Reshaping a nanobody against a TIGR03067 domain protein

The starting design is a 123-residue nanobody that lays its three binding loops, the CDRs, across strands and loops of a TIGR03067 domain-containing protein from a Candidatus Rokubacteria bacterium. All structures and binding effects here are computed, not measured.

Target sequence: MMRHSLALLLATAFALSPLHGIAGEKKVVDVKELAGSWQGWVTAESGQERATMNVQPDGGDKASTVSGSTAEGKFYLKDGKLLYQSSRTTGTARLSEEGGKTTLTVTPADPNYRTGKAEYERVK

Starting nanobody: QVQLQESGGGLVQAGSSLRLACAATGSVDNILSTGWYRQAPGKQRGMVAIIFELGNTKYADSVKGRFTISRDNAKNTVYLQMNSLKPEDTATYYCHAIVLPDDPDTQETANYWGQGTQVTVSS

The two are predicted to dock like this:
Amino acid sequence: MMRHSLALLLATAFALSPLHGIAGEKKVVDVKELAGSWQGWVTAESGQERATMNVQPDGGDKASTVSGSTAEGKFYLKDGKLLYQSSRTTGTARLSEEGGKTTLTVTPADPNYRTGKAEYERVK
Amino acid sequence: QVQLQESGGGLVQAGSSLRLACAATGSVDNILSTGWYRQAPGKQRGMVAIIFELGNTKYADSVKGRFTISRDNAKNTVYLQMNSLKPEDTATYYCHAIVLPDDPDTQETANYWGQGTQVTVSS
Repeated sequence: MMRHSLALLLATAFALSPLHGIAGEKKVVDVKELAGSWQGWVTAESGQERATMNVQPDGGDKASTVSGSTAEGKFYLKDGKLLYQSSRTTGTARLSEEGGKTTLTVTPADPNYRTGKAEYERVK
Repeated sequence: QVQLQESGGGLVQAGSSLRLACAATGSVDNILSTGWYRQAPGKQRGMVAIIFELGNTKYADSVKGRFTISRDNAKNTVYLQMNSLKPEDTATYYCHAIVLPDDPDTQETANYWGQGTQVTVSS
């Protein structure tokens, strides 16, 4: 059973090798799929904070924390991958749907920064 | 894969200017950011300036107003214009790039560094 080691060959129920992706990950083909309201957590200088984020159809976003900090950035696609850029950093993002929840995870790409990592759920 | 080649370092007097260049080759379309870091003996490597793919820039407080980062996409080269140099700017300057690999199965980025170019500012 290869999935528990490094590569997984699943049972005969699959015609193809299992993908090595994240469970529940949804491929974003147009950033307008992210439009709307989000709430969750962001890693700030003071630690993790509750945050809200509004995303426009063009991928532009505005986020704020309970402490009153604000940030603006832009989600965009490059070669089918979802990316994020602000005035502070660049990073990757991942959309997941699991158990009726839609989650957007933002991971800063610069290994020297400890801030800006975020996990949001779509607000219904 | 991205390769970075720095140039333009040297020995100058305080108050002078230098222009560093970082030429990129390889998968240059995959670069998400290019920046300059510097390290003086006994110090940790610190960020100087970054230019991001969408055009935003970021500077360390110690160089704001004196240094300007810019990009020439036709030459795949990022420049650091350093004006009003001070002895405190003496360091090895390194080009750094954050790159999105071509592999469609990964979202992890890769980091590439140049070999560094020495800038020495005498009083």

Residues are numbered sequentially along each chain, without an antibody scheme. In CDR2, Phe52 rests on the target's Gln85, Arg88, Thr89 and Thr90, Glu53 forms a salt bridge with target Lys78, and Leu54 lies against target Lys74, Tyr76 and Gln85. Leu32 of CDR1 and Leu100 of CDR3 both meet target Leu83. CDR3 also holds target Lys81 through backbone hydrogen bonds and reaches target Ala109 and Asp110. Each trial alters the best design so far, the parent, and is judged against it.

Trial 1 makes L54F+D103Y, and the result is a far poorer predicted binder. In the parent, Leu54 sits against the target's Lys74, Tyr76 and Gln85, while Asp103 in CDR3 has a backbone hydrogen bond to target Lys81. The variant cannot be placed reliably on the target, so there are no new contacts to interpret. Either aromatic ring might be hard to accommodate.

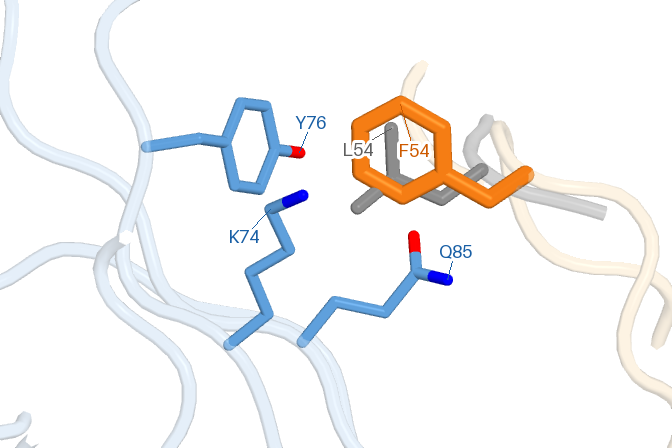
L54F beside target Lys74, Tyr76 and Gln85, with the old side chain in gray, the new one in orange and target residues in blue. In every panel, a dashed line is a polar contact in that particular model; the discussion ignores those that don't recur across predictions.

Trial 2, L54F+N56T, comes out behind in the prediction. Both substitutions are in CDR2. Phe54 keeps the contacts with target Tyr76 and Gln85 but loses Lys74. Thr56 still touches target Ser87, without asparagine's hydrogen bond to the Ser86 backbone. Elsewhere the binder gains some packing, though its Asp102 comes close to the similarly charged target Asp79. A flat ring may fit less well than leucine, but the effects cannot be separated.

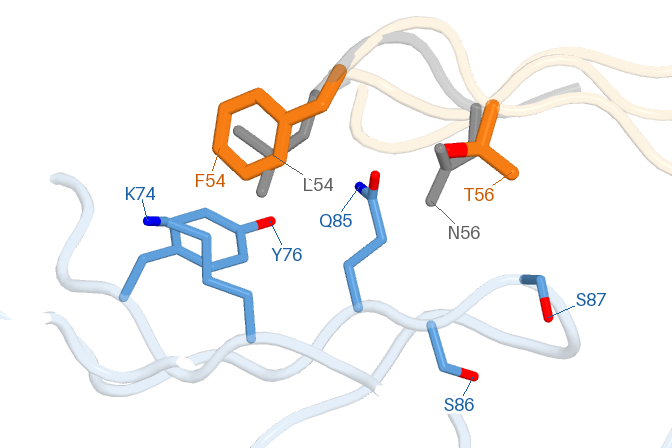
L54F+N56T with target Lys74, Tyr76, Gln85, Ser86 and Ser87.

In trial 3, K58R in CDR2 is predicted to stabilize the complex. Like the lysine, Arg58 lies against target Arg88 and hydrogen bonds to its backbone. It trades a hydrogen bond to target Tyr113 for packing against that residue, and the binder's framework Tyr37 now meets target Asn112. Arginine's broad, flat tip often stacks well on tyrosines and other arginines, which may explain the gain. K58R is carried forward.

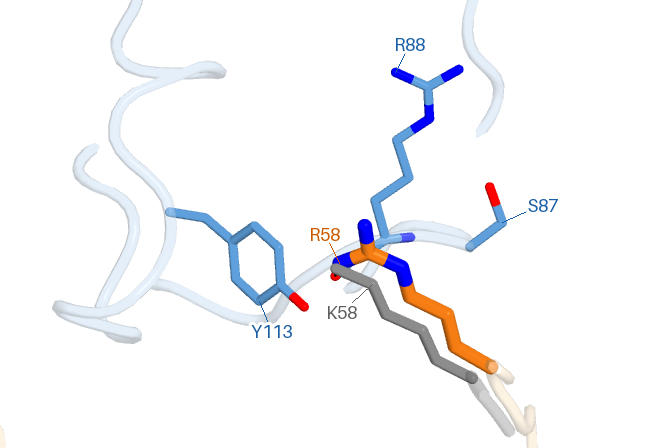
K58R with target Ser87, Arg88 and Tyr113.

Trial 4 introduces L54R+D103L and is expected to give a weaker binder. Arg54 keeps all of leucine's partners, but it sets a positive charge close to target Lys74. The binder's Leu103 preserves the backbone hydrogen bond to target Lys81. Repulsion at position 54 is a plausible cause, although removing an acidic residue near this lysine-rich surface could contribute too.

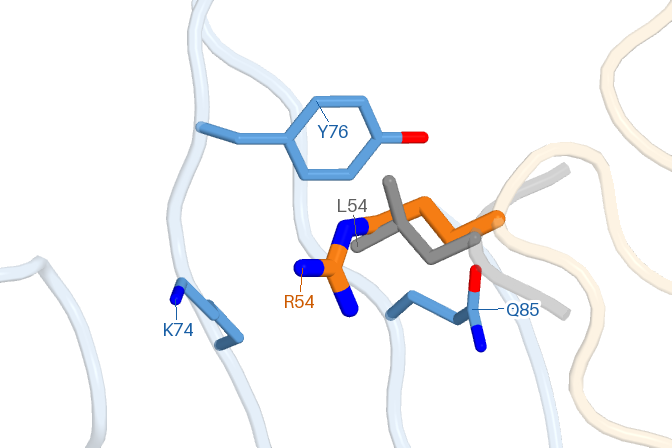
L54R with target Lys74, Tyr76 and Gln85.

Trial 5 tests N56L, which comes out level with the parent in the prediction. In the current parent, Asn56 only grazes target Gln85 and Ser86, so it has little to lose. Leucine settles against target Ser86 and Ser87, but small polar residues probably offer a hydrophobic side chain little reward. The parent keeps its asparagine.

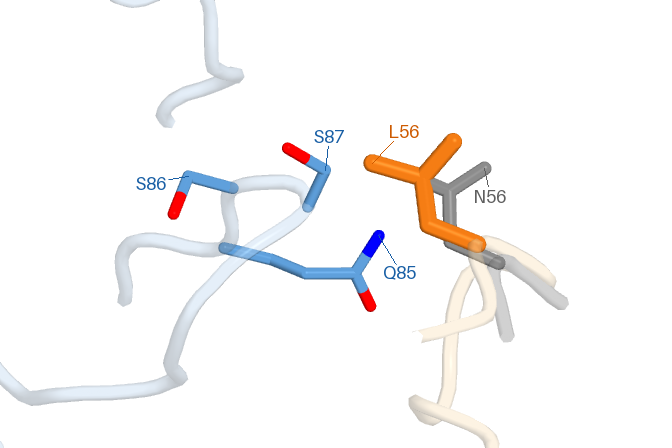
N56L with target Gln85, Ser86 and Ser87.

Trial 6 combines S33N+H96R, in CDR1 and CDR3, and falls far behind in the prediction. The old side chains hardly reach the target, whereas Asn33 hydrogen bonds to target Thr90 and Arg96 forms a salt bridge with target Asp110. Other contacts appear too, but the binder's Tyr37 loses both the hydrogen bond to Asp110 that it makes in the parent and its packing against target Asn112. Arginine may displace the tyrosine, and burying polar groups can cost more than their new bonds repay. The contacts alone do not explain so large a drop.

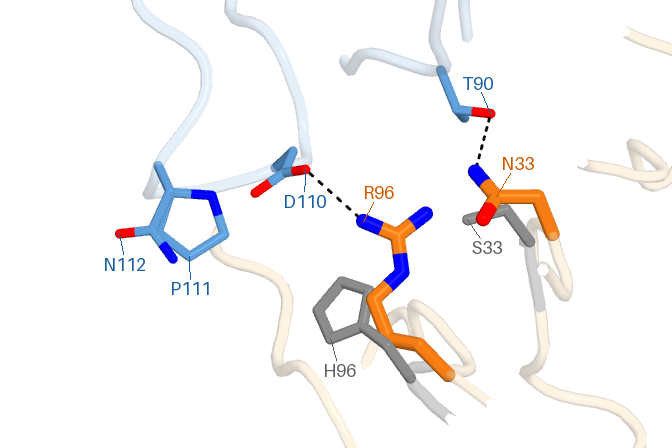
S33N+H96R with target Thr90, Asp110, Pro111 and Asn112.

In trial 7, N111A yields a poorer predicted binder. The binder's Asn111, late in CDR3, leans on target Pro111, while alanine makes no lasting contact. Since this substitution comes alone, it suggests that the asparagine's reach is useful. Polar side chains can contribute by packing as well as by hydrogen bonding.

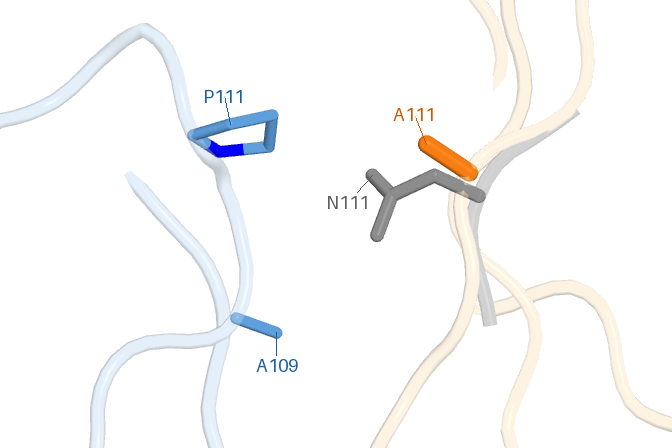
N111A with target Ala109 and Pro111.

Trial 8 makes N56P+P101L, and this design is expected to be a stronger binder. In CDR2, Pro56 rests on target Gln85, which asparagine only brushed. In CDR3, Leu101 keeps the backbone hydrogen bond to target Lys81, and Gln107 gains a hydrogen bond to the backbone of target Leu82. Proline restricts the shapes a backbone can take, so adding one may steady CDR2, while removing one may let CDR3 settle. Neither can be credited alone, and both pass into the new parent.

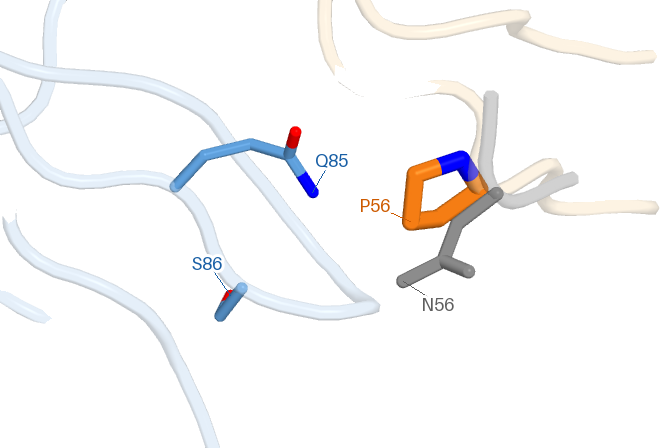
N56P with target Gln85 and Ser86.

Trial 9, F52D+E53Q, is predicted to destabilize the complex. The binder's Phe52 spans target Gln85, Arg88, Thr89 and Thr90. Aspartate retains Gln85 and hydrogen bonds to Thr90, but gives up the rest. Next door, Gln53 keeps the hydrogen bond to target Tyr76 and loses the packing and salt bridge with Lys78. The binder's Leu54 also slips off target Lys74 and Gln85. Losing the ring, the charge pair or both probably outweighs the packing gained by binder Tyr37 and Arg58.

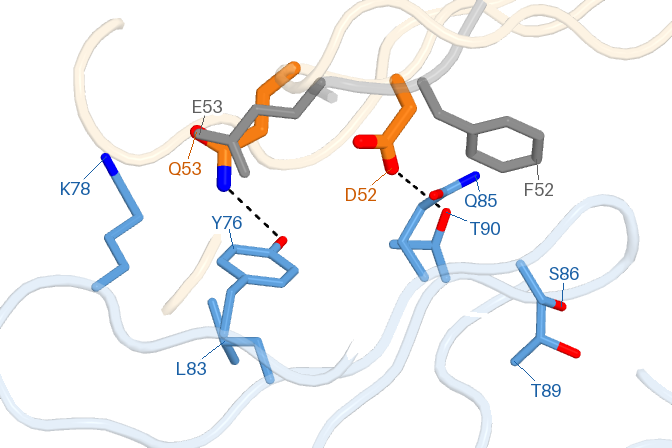
F52D+E53Q with target residues including Tyr76, Lys78, Gln85, Thr89 and Thr90.

With L54Y+T106V, trial 10 is expected to produce a much weaker binder. Tyr54 touches only target Tyr76, giving up leucine's packing against Lys74 and Gln85 and the backbone hydrogen bond to Gln85. The binder's Pro56 loses that glutamine as well. Val106 in CDR3 retains its backbone hydrogen bond to target Lys81. The losses cluster in CDR2, which points to the bulky tyrosine without clearing the valine.

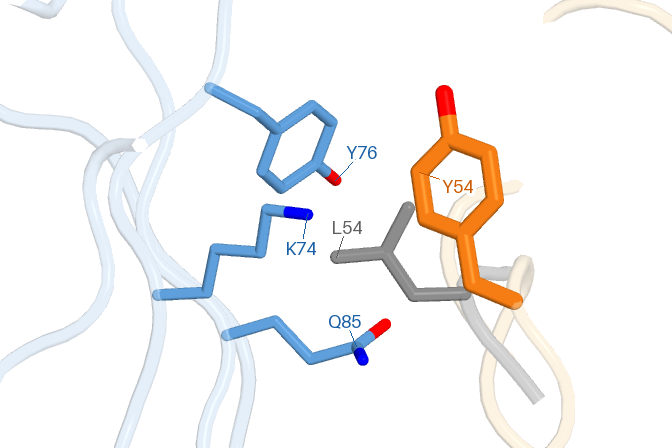
L54Y with target Lys74, Tyr76 and Gln85.

Trial 11 makes V28T in CDR1, and predicted binding is essentially unchanged. Threonine is close to valine in shape, with a hydroxyl replacing a methyl group, and neither stays in contact with the target. The parent is retained.

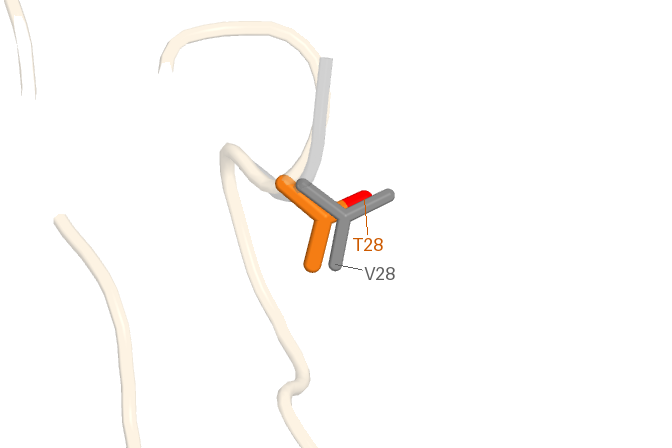
V28T, with no target residue near enough to draw.

In trial 12, T34I ties with the parent in the prediction. This CDR1 position has no persistent partner on the target before or after, so the added hydrophobic bulk presumably has nothing there to cover. The substitution is not kept.

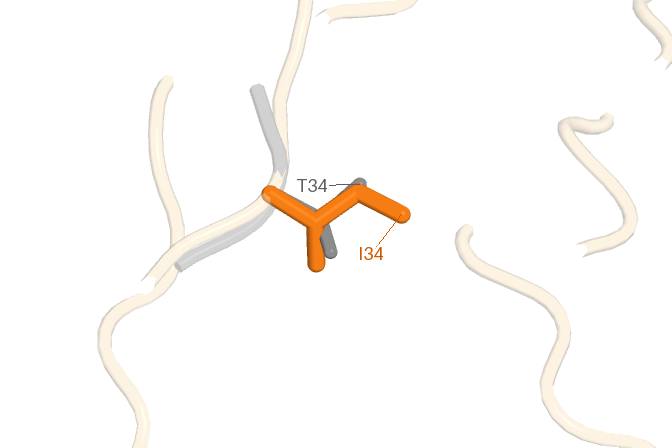
T34I, with the old binder overlaid on the new pose and no target residue close enough to show.

Trial 13, L101E, is predicted neither to stabilize nor to destabilize the complex. Glutamate makes the same backbone hydrogen bond to target Lys81 as leucine, and no salt bridge appears. That such different side chains perform alike suggests that this CDR3 position works through its main chain. Leucine's side chain therefore probably did not drive the gain in trial 8, though removing the proline still might have. Leu101 stays in the parent.

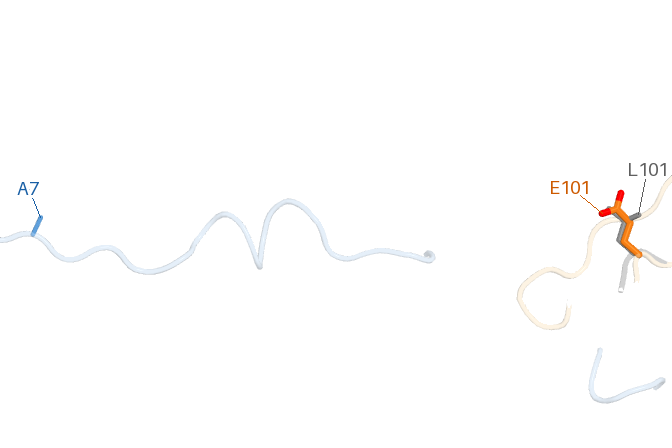
L101E with target Ala7.

Trial 14 tries D29E and gives an equally good predicted binder. The CDR1 side chain grows by one carbon and keeps its charge, while the backbone hydrogen bond to target Lys78 persists. The extra reach finds no new partner, and the parent stands.

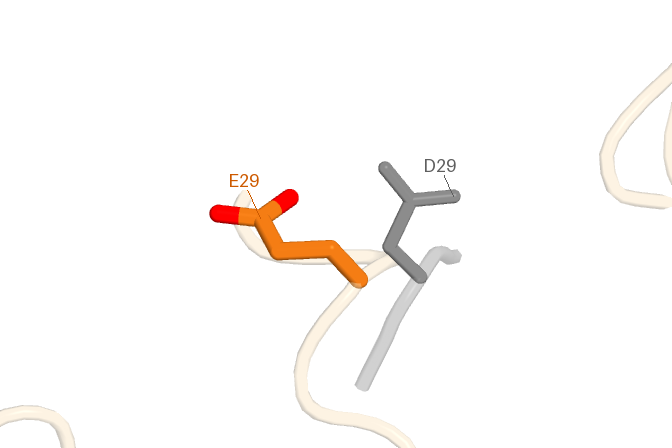
D29E, with no target residue within drawing range.

In trial 15, T106A comes out about even in the prediction. The binder's Ala106 maintains the backbone hydrogen bond to target Lys81, so threonine's hydroxyl and branching appear dispensable. This adds to the suspicion that L54Y caused the trouble in trial 10, although valine itself has not been tested alone. The parent keeps Thr106.

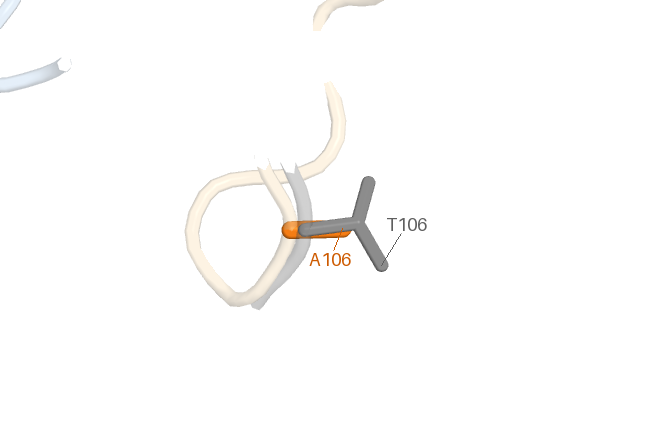
T106A, with no target residue close enough to appear.

Trial 16 places I98N+T109F in CDR3 and is predicted to destabilize the complex severely. The binder's Ile98 fits against target Thr90, Ala109 and Asp110, which asparagine only skims. Binder Phe109 keeps threonine's contact with target Ala109 and spreads onto Gly91 and Thr92. Meanwhile, binder Gln107 loses its hydrogen bond to target Leu82, and binder Asn111 leaves target Pro111. The loop may have lost a hydrophobic support, been pushed aside by the ring, or both.

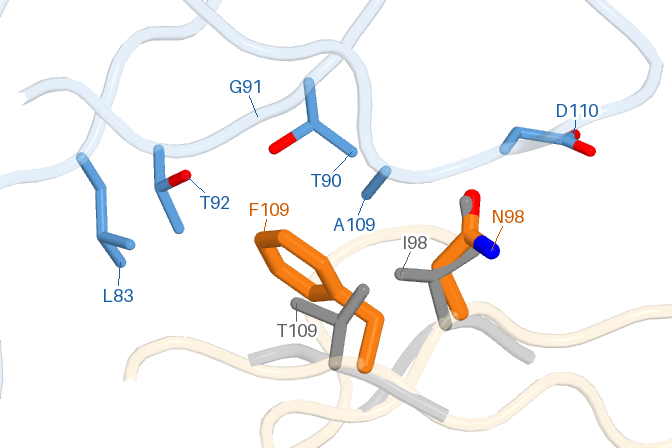
I98N+T109F with target Leu83, Thr90, Gly91, Thr92, Ala109 and Asp110.

The best design overall carries N56P+K58R+P101L. It is a far better predicted binder than the starting nanobody, and its interface is modelled with confidence.

Final sequence: QVQLQESGGGLVQAGSSLRLACAATGSVDNILSTGWYRQAPGKQRGMVAIIFELGPTRYADSVKGRFTISRDNAKNTVYLQMNSLKPEDTATYYCHAIVLLDDPDTQETANYWGQGTQVTVSS

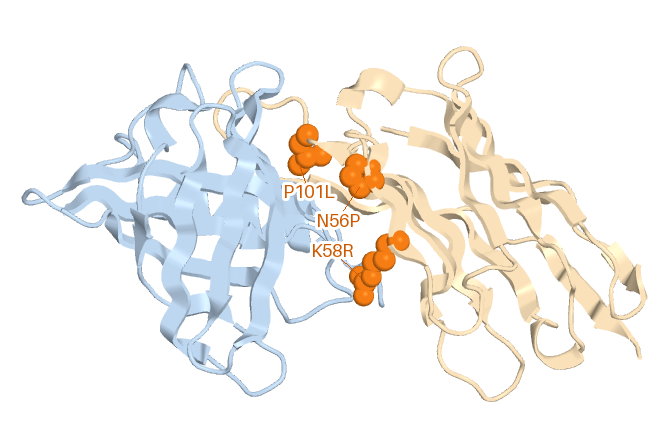
The whole final complex, with the target in pale blue, the binder in pale orange and the side chains changed by N56P+K58R+P101L as orange spheres.

Against this target, the predictions favor a closely fitted CDR2. That means an aromatic ring at binder position 52 and an acid at 53 facing target Lys78, though these were only changed together. Leucine suits binder position 54, against target Lys74, Tyr76 and Gln85. Arginine outperforms lysine at binder position 58, beside target Arg88 and Tyr113, and proline at binder position 56 is favored in combination with replacing the proline at 101.

In CDR3, the predictions favor keeping hydrophobic Ile98 together with compact Thr109, and a side chain at 111 long enough to reach target Pro111. The backbone hydrogen bonds to target Lys81 survive varied side chains, and the single substitutions at binder positions 28, 29, 34, 101 and 106 make little difference.

The changes to avoid, all inferred from paired substitutions, are aromatic or positively charged residues at binder position 54, polar replacements for the binder's Phe52 or Ile98, and new polar contacts that come at the expense of the bond between framework Tyr37 and target Asp110.